The starting design was a 78-residue minibinder against aspartate 1-decarboxylase from Rhizobiaceae. Every structure and binding outcome described here was computed, not measured.

Target: MGCCGMLHRTNIGGIANIPTGEGQAVEKYVGAKLHGLRVTDAKLNYHGSITIDADFCREVGLKPLEYVEIWNKMSGARISTYVLYGDPGSRCCILNGAAARTCQQGDEIIIASSVFCEVDDIIKLKPRVLVFGEKNEIIDRITYEVFRRADNSLDMAVSSELSDNSYGFPASISG

Starting design: SRRIDFSGYSDEEMAELMDEMFAEFGARAAERRAAGENAPGGLTQDEWVALDPFQAVLAVRSPELAEEFDERLARLIQ

The predicted pose of the binder on its target:
């Protein structure tokens, strides 16, 4: 899931344009992302939701009851549900109810929220992304920054907390 | 920290980088699958994460390139 919802057809919850009725579209963009979190439990006997360590949620700005899209890297399944805060520091990621039918404990998932705004406002979003290791530890923090070039076209830079991580980019990109 | 900035690349050059990325990641994924490794979509975590910012830059610059990227990724991870 990228930072511009109007331009991502493979976003984990899809891409939608929402007309405002004024000729300017309010469009769907990425808000926050949790990349590579491992499901710690799956509980069929609860109402549908995803419970996530509150420290993770607060760091990227995910709020309780906020809807997120989930892409299961293992199965390819894509679902939508809402966030509940789990115990801070627990590193939990628990799928509840019907959401638990599409994910098993140990599955790696991508979780993304959406922000709805006009295209001119995307330069203010600065989405935050947490990247997780195999024990649900944070291994990187990424920020997207949309900006305008001198000819007024849009471009984007990516900032990573890790100064030496290439992320597997081809050598021509990694610099 | 590190800043990754593609501002020096034209959209055509970004398409060439996309081709290079998918050739390299696709070859790695195919090799891992042949070896029986259990990596999601044949990709490592670092590779999965690398795809995200690249796709996001394409999405900002060129909806057409972003669509092509998404289609190729879907084929790669199948």

The binder's short first strand paired with a target strand, Arg2 and Ile4 making backbone hydrogen bonds to target Ser160 and Val158. Helix 1 lay along the target's Gly168 to Ile173 segment. Helix 2 crossed the site from target Lys73 and His35 to Asp155 and Met156, while helix 3 reached target Trp71. Each variant was made from, and compared with, the best design at that point, called the parent sequence.

## Arg3His and Met21Val

Arg3His with Met21Val was predicted to be tolerated, and the parent sequence stayed. On the binder's strand, His3 gave up a salt bridge to target Glu145 and packed on Ser159 instead of Ala157. In helix 1, Val21 kept its contact with target Phe169 and added Pro170. Gains and losses may have cancelled.

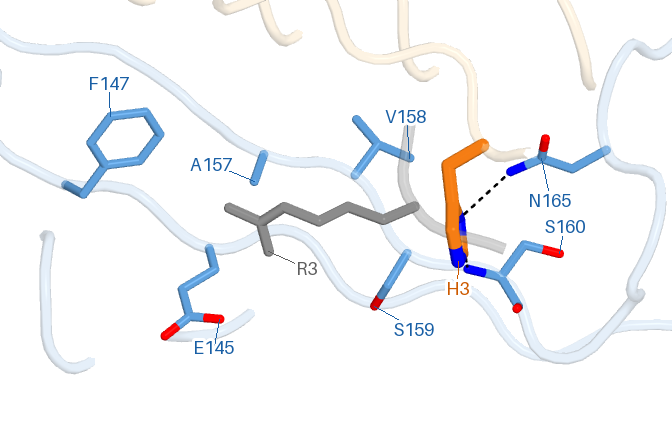
Arg3His near target Glu145, Ala157 and Ser159, with the old side chain gray, the new one orange and target residues blue. Here and below, any dashes link polar atoms that lie close in one sampled model; the text goes by what most predictions agree on, which may be fewer bonds.

## Asp46Arg and Gln55Glu

Asp46Arg and Gln55Glu, both in helix 2, were predicted to be advantageous together and were carried forward. Where Asp46 had rested on target Tyr167, Arg46 lay against Ser166 and hydrogen-bonded to its backbone, something a long hydrogen-bond donor does readily. Gln55 had packed on target His8, which Glu55 only grazed. Neither mutation could be credited alone.

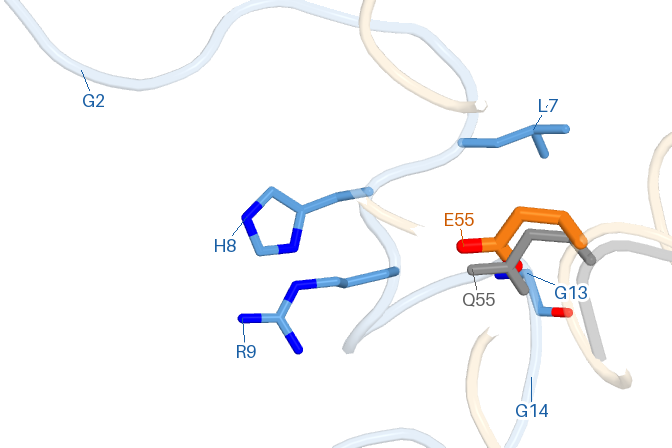
Gln55Glu beside target Leu7, His8 and Arg9.

## Glu24His and Glu55Asp

Combining Glu24His in helix 1 with Glu55Asp was predicted to be severely damaging. The binder could no longer be placed reliably. Glu24 had merely brushed target Pro170, and Glu55 target Leu7 to Arg9, so the old contacts did not explain the loss.

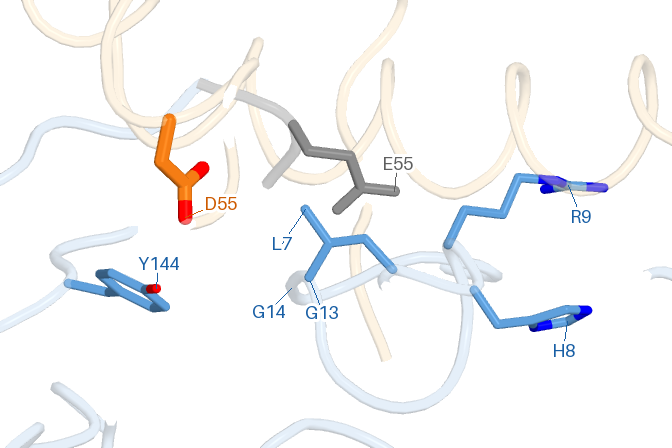
Glu55Asp laid onto the parent's pose, near target Leu7, His8 and Arg9.

## Glu55Arg and Val57Glu

The helix 2 pair Glu55Arg and Val57Glu was predicted to be strongly damaging. Arg55 found no lasting partner. Glu57 packed on target Met156, as valine had, and hydrogen-bonded to its backbone, but brought negative charge close to target Asp155. Binder Val60 lost its packing on both residues. Repulsion was a plausible contributor, though Arg55 may also have mattered.

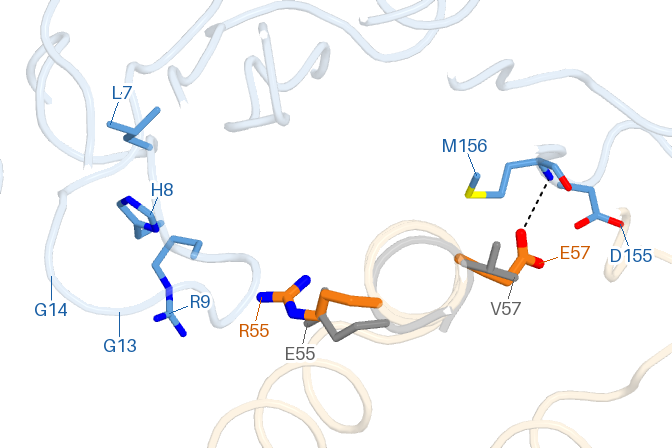
Val57Glu and Glu55Arg with target His8, Arg9, Asp155 and Met156.

## Glu55Lys and Ala59Leu

Glu55Lys with Ala59Leu, a turn further along helix 2, was predicted to be highly damaging. Lys55 put positive charge near target Arg78, while Leu59, like the alanine, made no consistent contact. Binder Met21 also left target Phe169, and binder Gln45 lost its hydrogen bond to target His35. The charge reversal may have unsettled the wider interface.

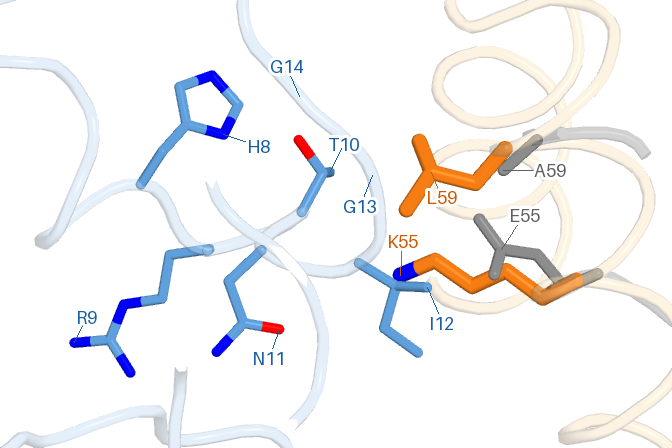
Glu55Lys and Ala59Leu beside target His8 to Gly14.

## Glu24Phe and Trp48Glu

For Glu24Phe with Trp48Glu, the predicted effect was severely damaging, and no dependable pose emerged. Glu24 had been marginal at target Pro170, but Trp48 in helix 2 had packed on target Lys73. A carboxylate probably could not replace that broad ring, even beside a lysine, although the two mutations were not separated.

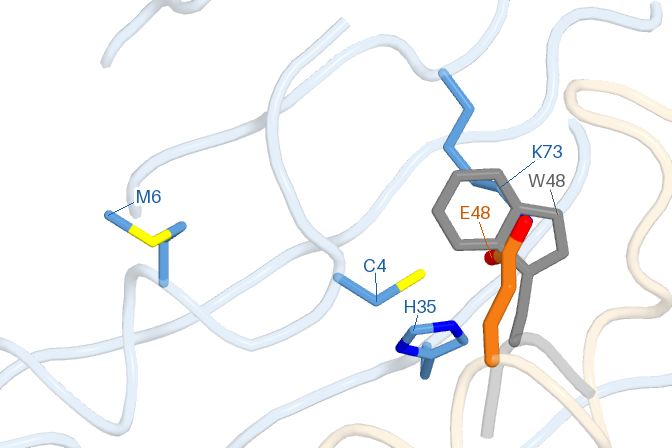
Trp48Glu with target His35 and Lys73.

## Leu73Phe

Leu73Phe alone was predicted to be advantageous and joined the parent sequence. This helix 3 position traded packing on target Leu7 for Trp71, suggesting that an aromatic ring suited the indole surface. The gain came despite a lost hydrogen bond between binder Arg2 and target Asn165.

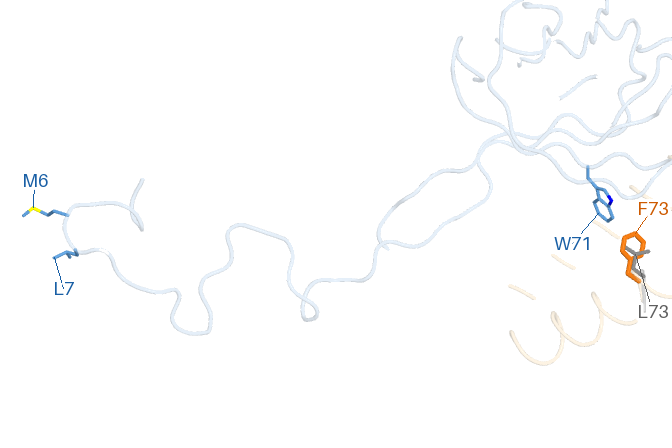
Leu73Phe among target Met6, Leu7 and Trp71.

## Ser7His and Ala56Ile

Ser7His with Ala56Ile was predicted to be damaging. In the loop after the binder's strand, His7 packed on target Phe147, which serine had scarcely reached. In helix 2, Ile56 added target His8 to alanine's contacts with Tyr144 and Met156. However, binder Phe25 lost target Gly168 and binder Asp52 lost target His35, so the added bulk may have shifted the fit.

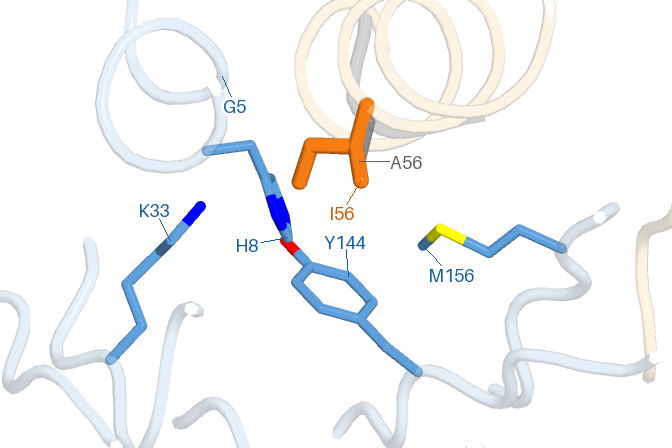
Ala56Ile among target His8, Tyr144 and Met156.

## Ser7Thr and Ala56Leu

At the same positions, Ser7Thr and Ala56Leu were predicted to be tolerated, but were not kept. They packed on the same target residues as His7 and Ile56, and binder Asp52 again lost target His35, though binder Phe25 held its contact. Position 56 could therefore apparently take a larger residue. Leucine may have suited the helix better than β-branched isoleucine, or the difference may have lain at position 7.

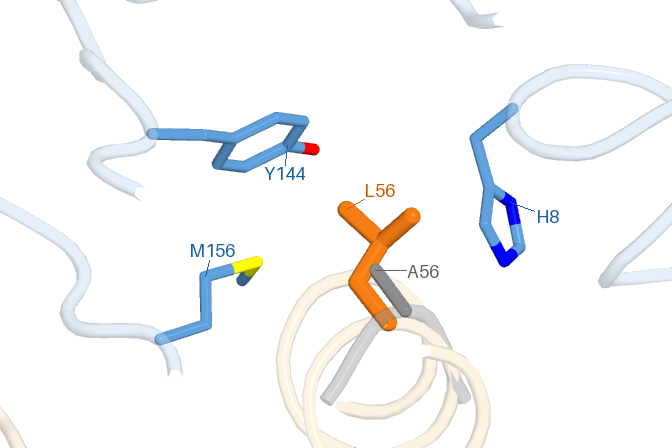
Ala56Leu among target His8, Tyr144 and Met156.

## Arg46Glu

By itself, Arg46Glu was predicted to be severely damaging, leaving the binder's placement uncertain. Arg46 had packed along target Ser166 and Tyr167. Negative charge alone was a poor explanation, since the starting design had docked with aspartate here.

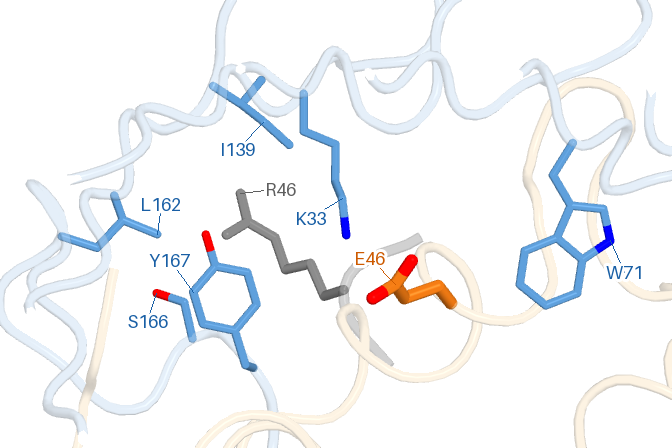
Arg46Glu laid onto the parent's pose, near target Ser166 and Tyr167.

## Arg46Thr and Glu47Tyr

The adjacent mutations Arg46Thr and Glu47Tyr were predicted to be strongly damaging. Thr46 kept target Ser166 but lost Tyr167, and Tyr47 did not retain even glutamate's slight touch there. Binder Ala50 also came away from target Phe169. Helix 2 seemed to have loosened from this target loop, through either mutation or both.

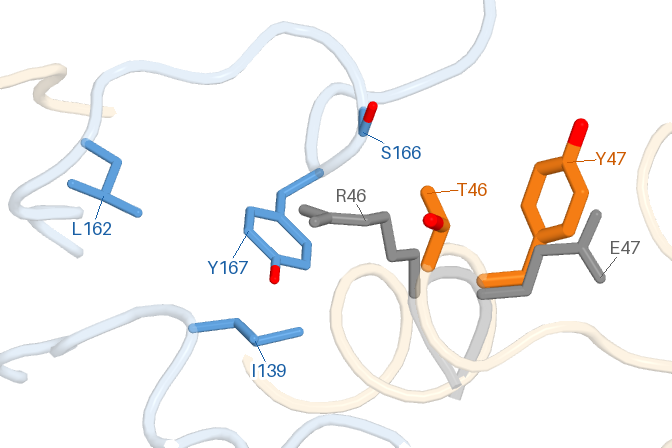
Arg46Thr and Glu47Tyr beside target Ser166 and Tyr167.

## Arg61Leu

Arg61Leu, at the far end of helix 2, was predicted to be highly damaging and gave no trustworthy pose. Arg61 had packed against target Asp155 and formed a salt bridge with it. That pairing, impossible for leucine, apparently outweighed any repulsion from nearby target Arg149.

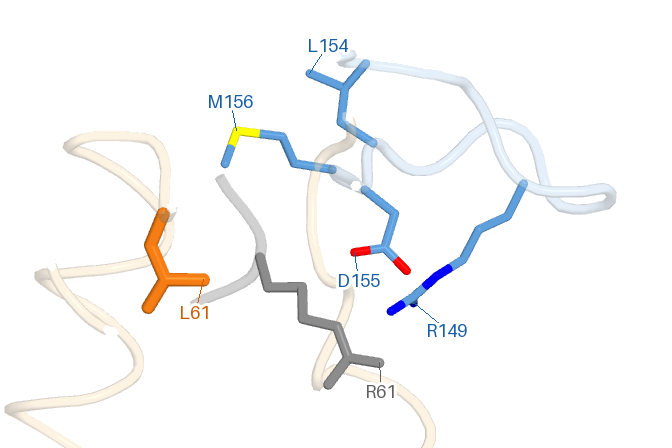
Arg61Leu laid onto the parent's pose, near target Arg149 and Asp155.

## Glu16Arg and Pro53Ser

Glu16Arg with Pro53Ser was predicted to be strongly advantageous, and this variant became the parent sequence. Position 16 in helix 1 had no stable target contact before or after. Ser53 kept proline's packing on target Val158 but lost Tyr144, while binder Val60 gained target Val146. Removing proline may have relaxed helix 2, but the contacts did not explain so large a gain, and the charge reversal could have contributed.

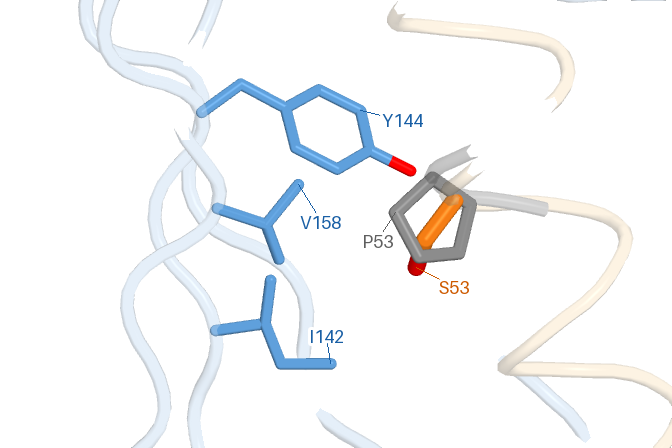
Pro53Ser with target Ile142, Tyr144 and Val158.

## Arg46Asp and Pro63Arg

Arg46Asp with Pro63Arg was predicted to be tolerated, leaving the parent sequence unchanged. Asp46 kept target Tyr167 and lost Ser166, while Arg63 in helix 3 just reached target Ile15, where proline had made no contact. Position 46 thus did not seem to require positive charge.

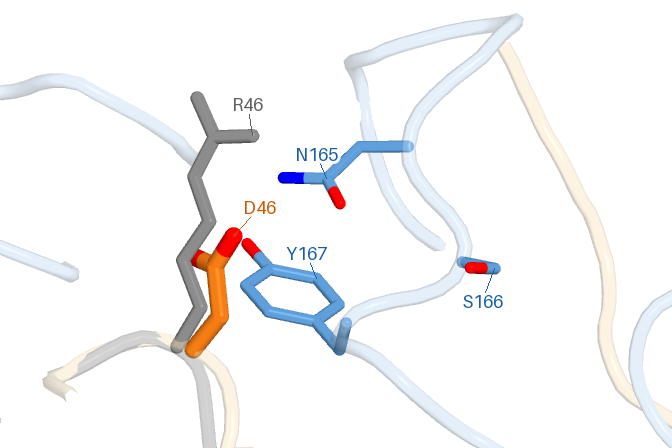
Arg46Asp beside target Asn165, Ser166 and Tyr167.

## Gln45Ser and Glu67Asp

The prediction for Gln45Ser with Glu67Asp was neutral, and neither was retained. In helix 2, Gln45 had hydrogen-bonded to target Lys73 and the backbones of His35 and Phe132. The shorter serine bonded to target Glu108 instead, perhaps compensating. Position 67 in helix 3 had no regular partner in either form.

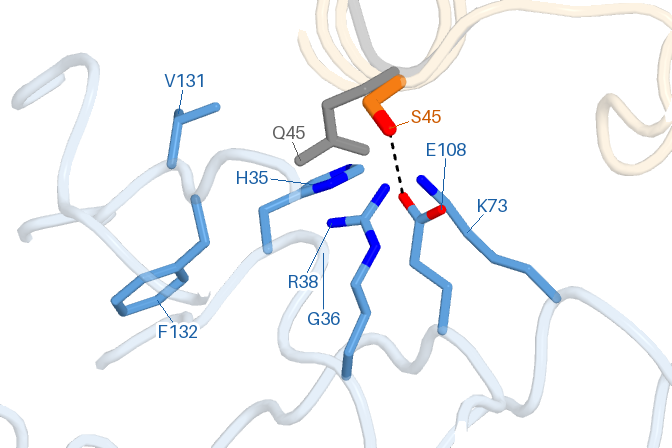
Gln45Ser among target His35, Lys73, Glu108 and Phe132.

## Arg46Asn and Val57Ala

Arg46Asn and Val57Ala were predicted to be tolerated together, without displacing the parent sequence. Asn46 preserved the packing on target Ser166 and Tyr167 and hydrogen-bonded to the Ser166 backbone. Ala57 still met target Met156, so smaller side chains appeared sufficient at both positions.

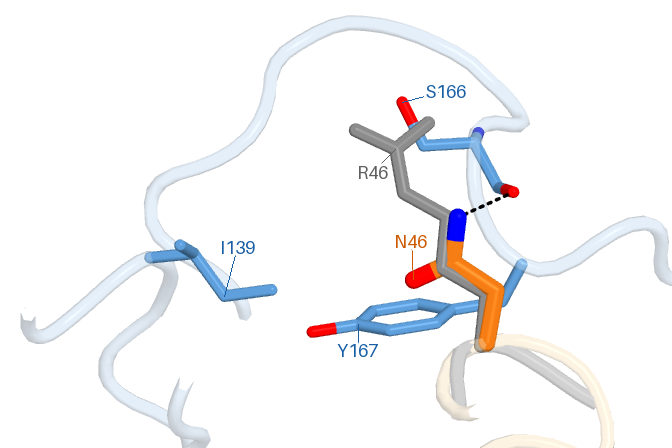
Arg46Asn with target Ile139, Ser166 and Tyr167.

## The final design and what the target favors

The best design carried Glu16Arg, Asp46Arg, Pro53Ser, Gln55Glu and Leu73Phe. It was predicted to be far better than the start, with a confidently modelled interface.

Final design: SRRIDFSGYSDEEMARLMDEMFAEFGARAAERRAAGENAPGGLTQREWVALDSFEAVLAVRSPELAEEFDERFARLIQ

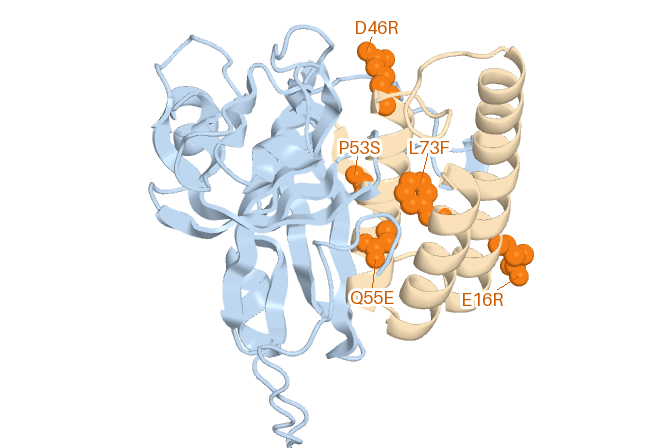
The final complex, with the target pale blue, the binder pale orange and side chains that differ from the start as orange spheres.

The predictions favored a binder that paired its strand with target Val158 to Ser160, covered target Phe169 and Ile173 with nonpolar helix 1 residues, and laid helix 2 across the site. The clearest preferences were arginine at binder position 61, facing target Asp155, and phenylalanine at 73, against target Trp71. Paired mutations supported binder Ser53 with Arg16, tryptophan at 48, alanine or leucine at 56, and a small nonpolar residue at 57. Position 45 accepted glutamine or serine, both able to hydrogen-bond, while 46 accepted arginine, asparagine or aspartate, each able to reach target Tyr167.

The predictions argued against glutamate at binder position 46 and leucine at 61. Less certainly, because each came with a second mutation, they disfavored glutamate at 48 or 57, threonine at 46, isoleucine at 56, histidine or phenylalanine at 24, and aspartate, lysine or arginine in place of Glu55.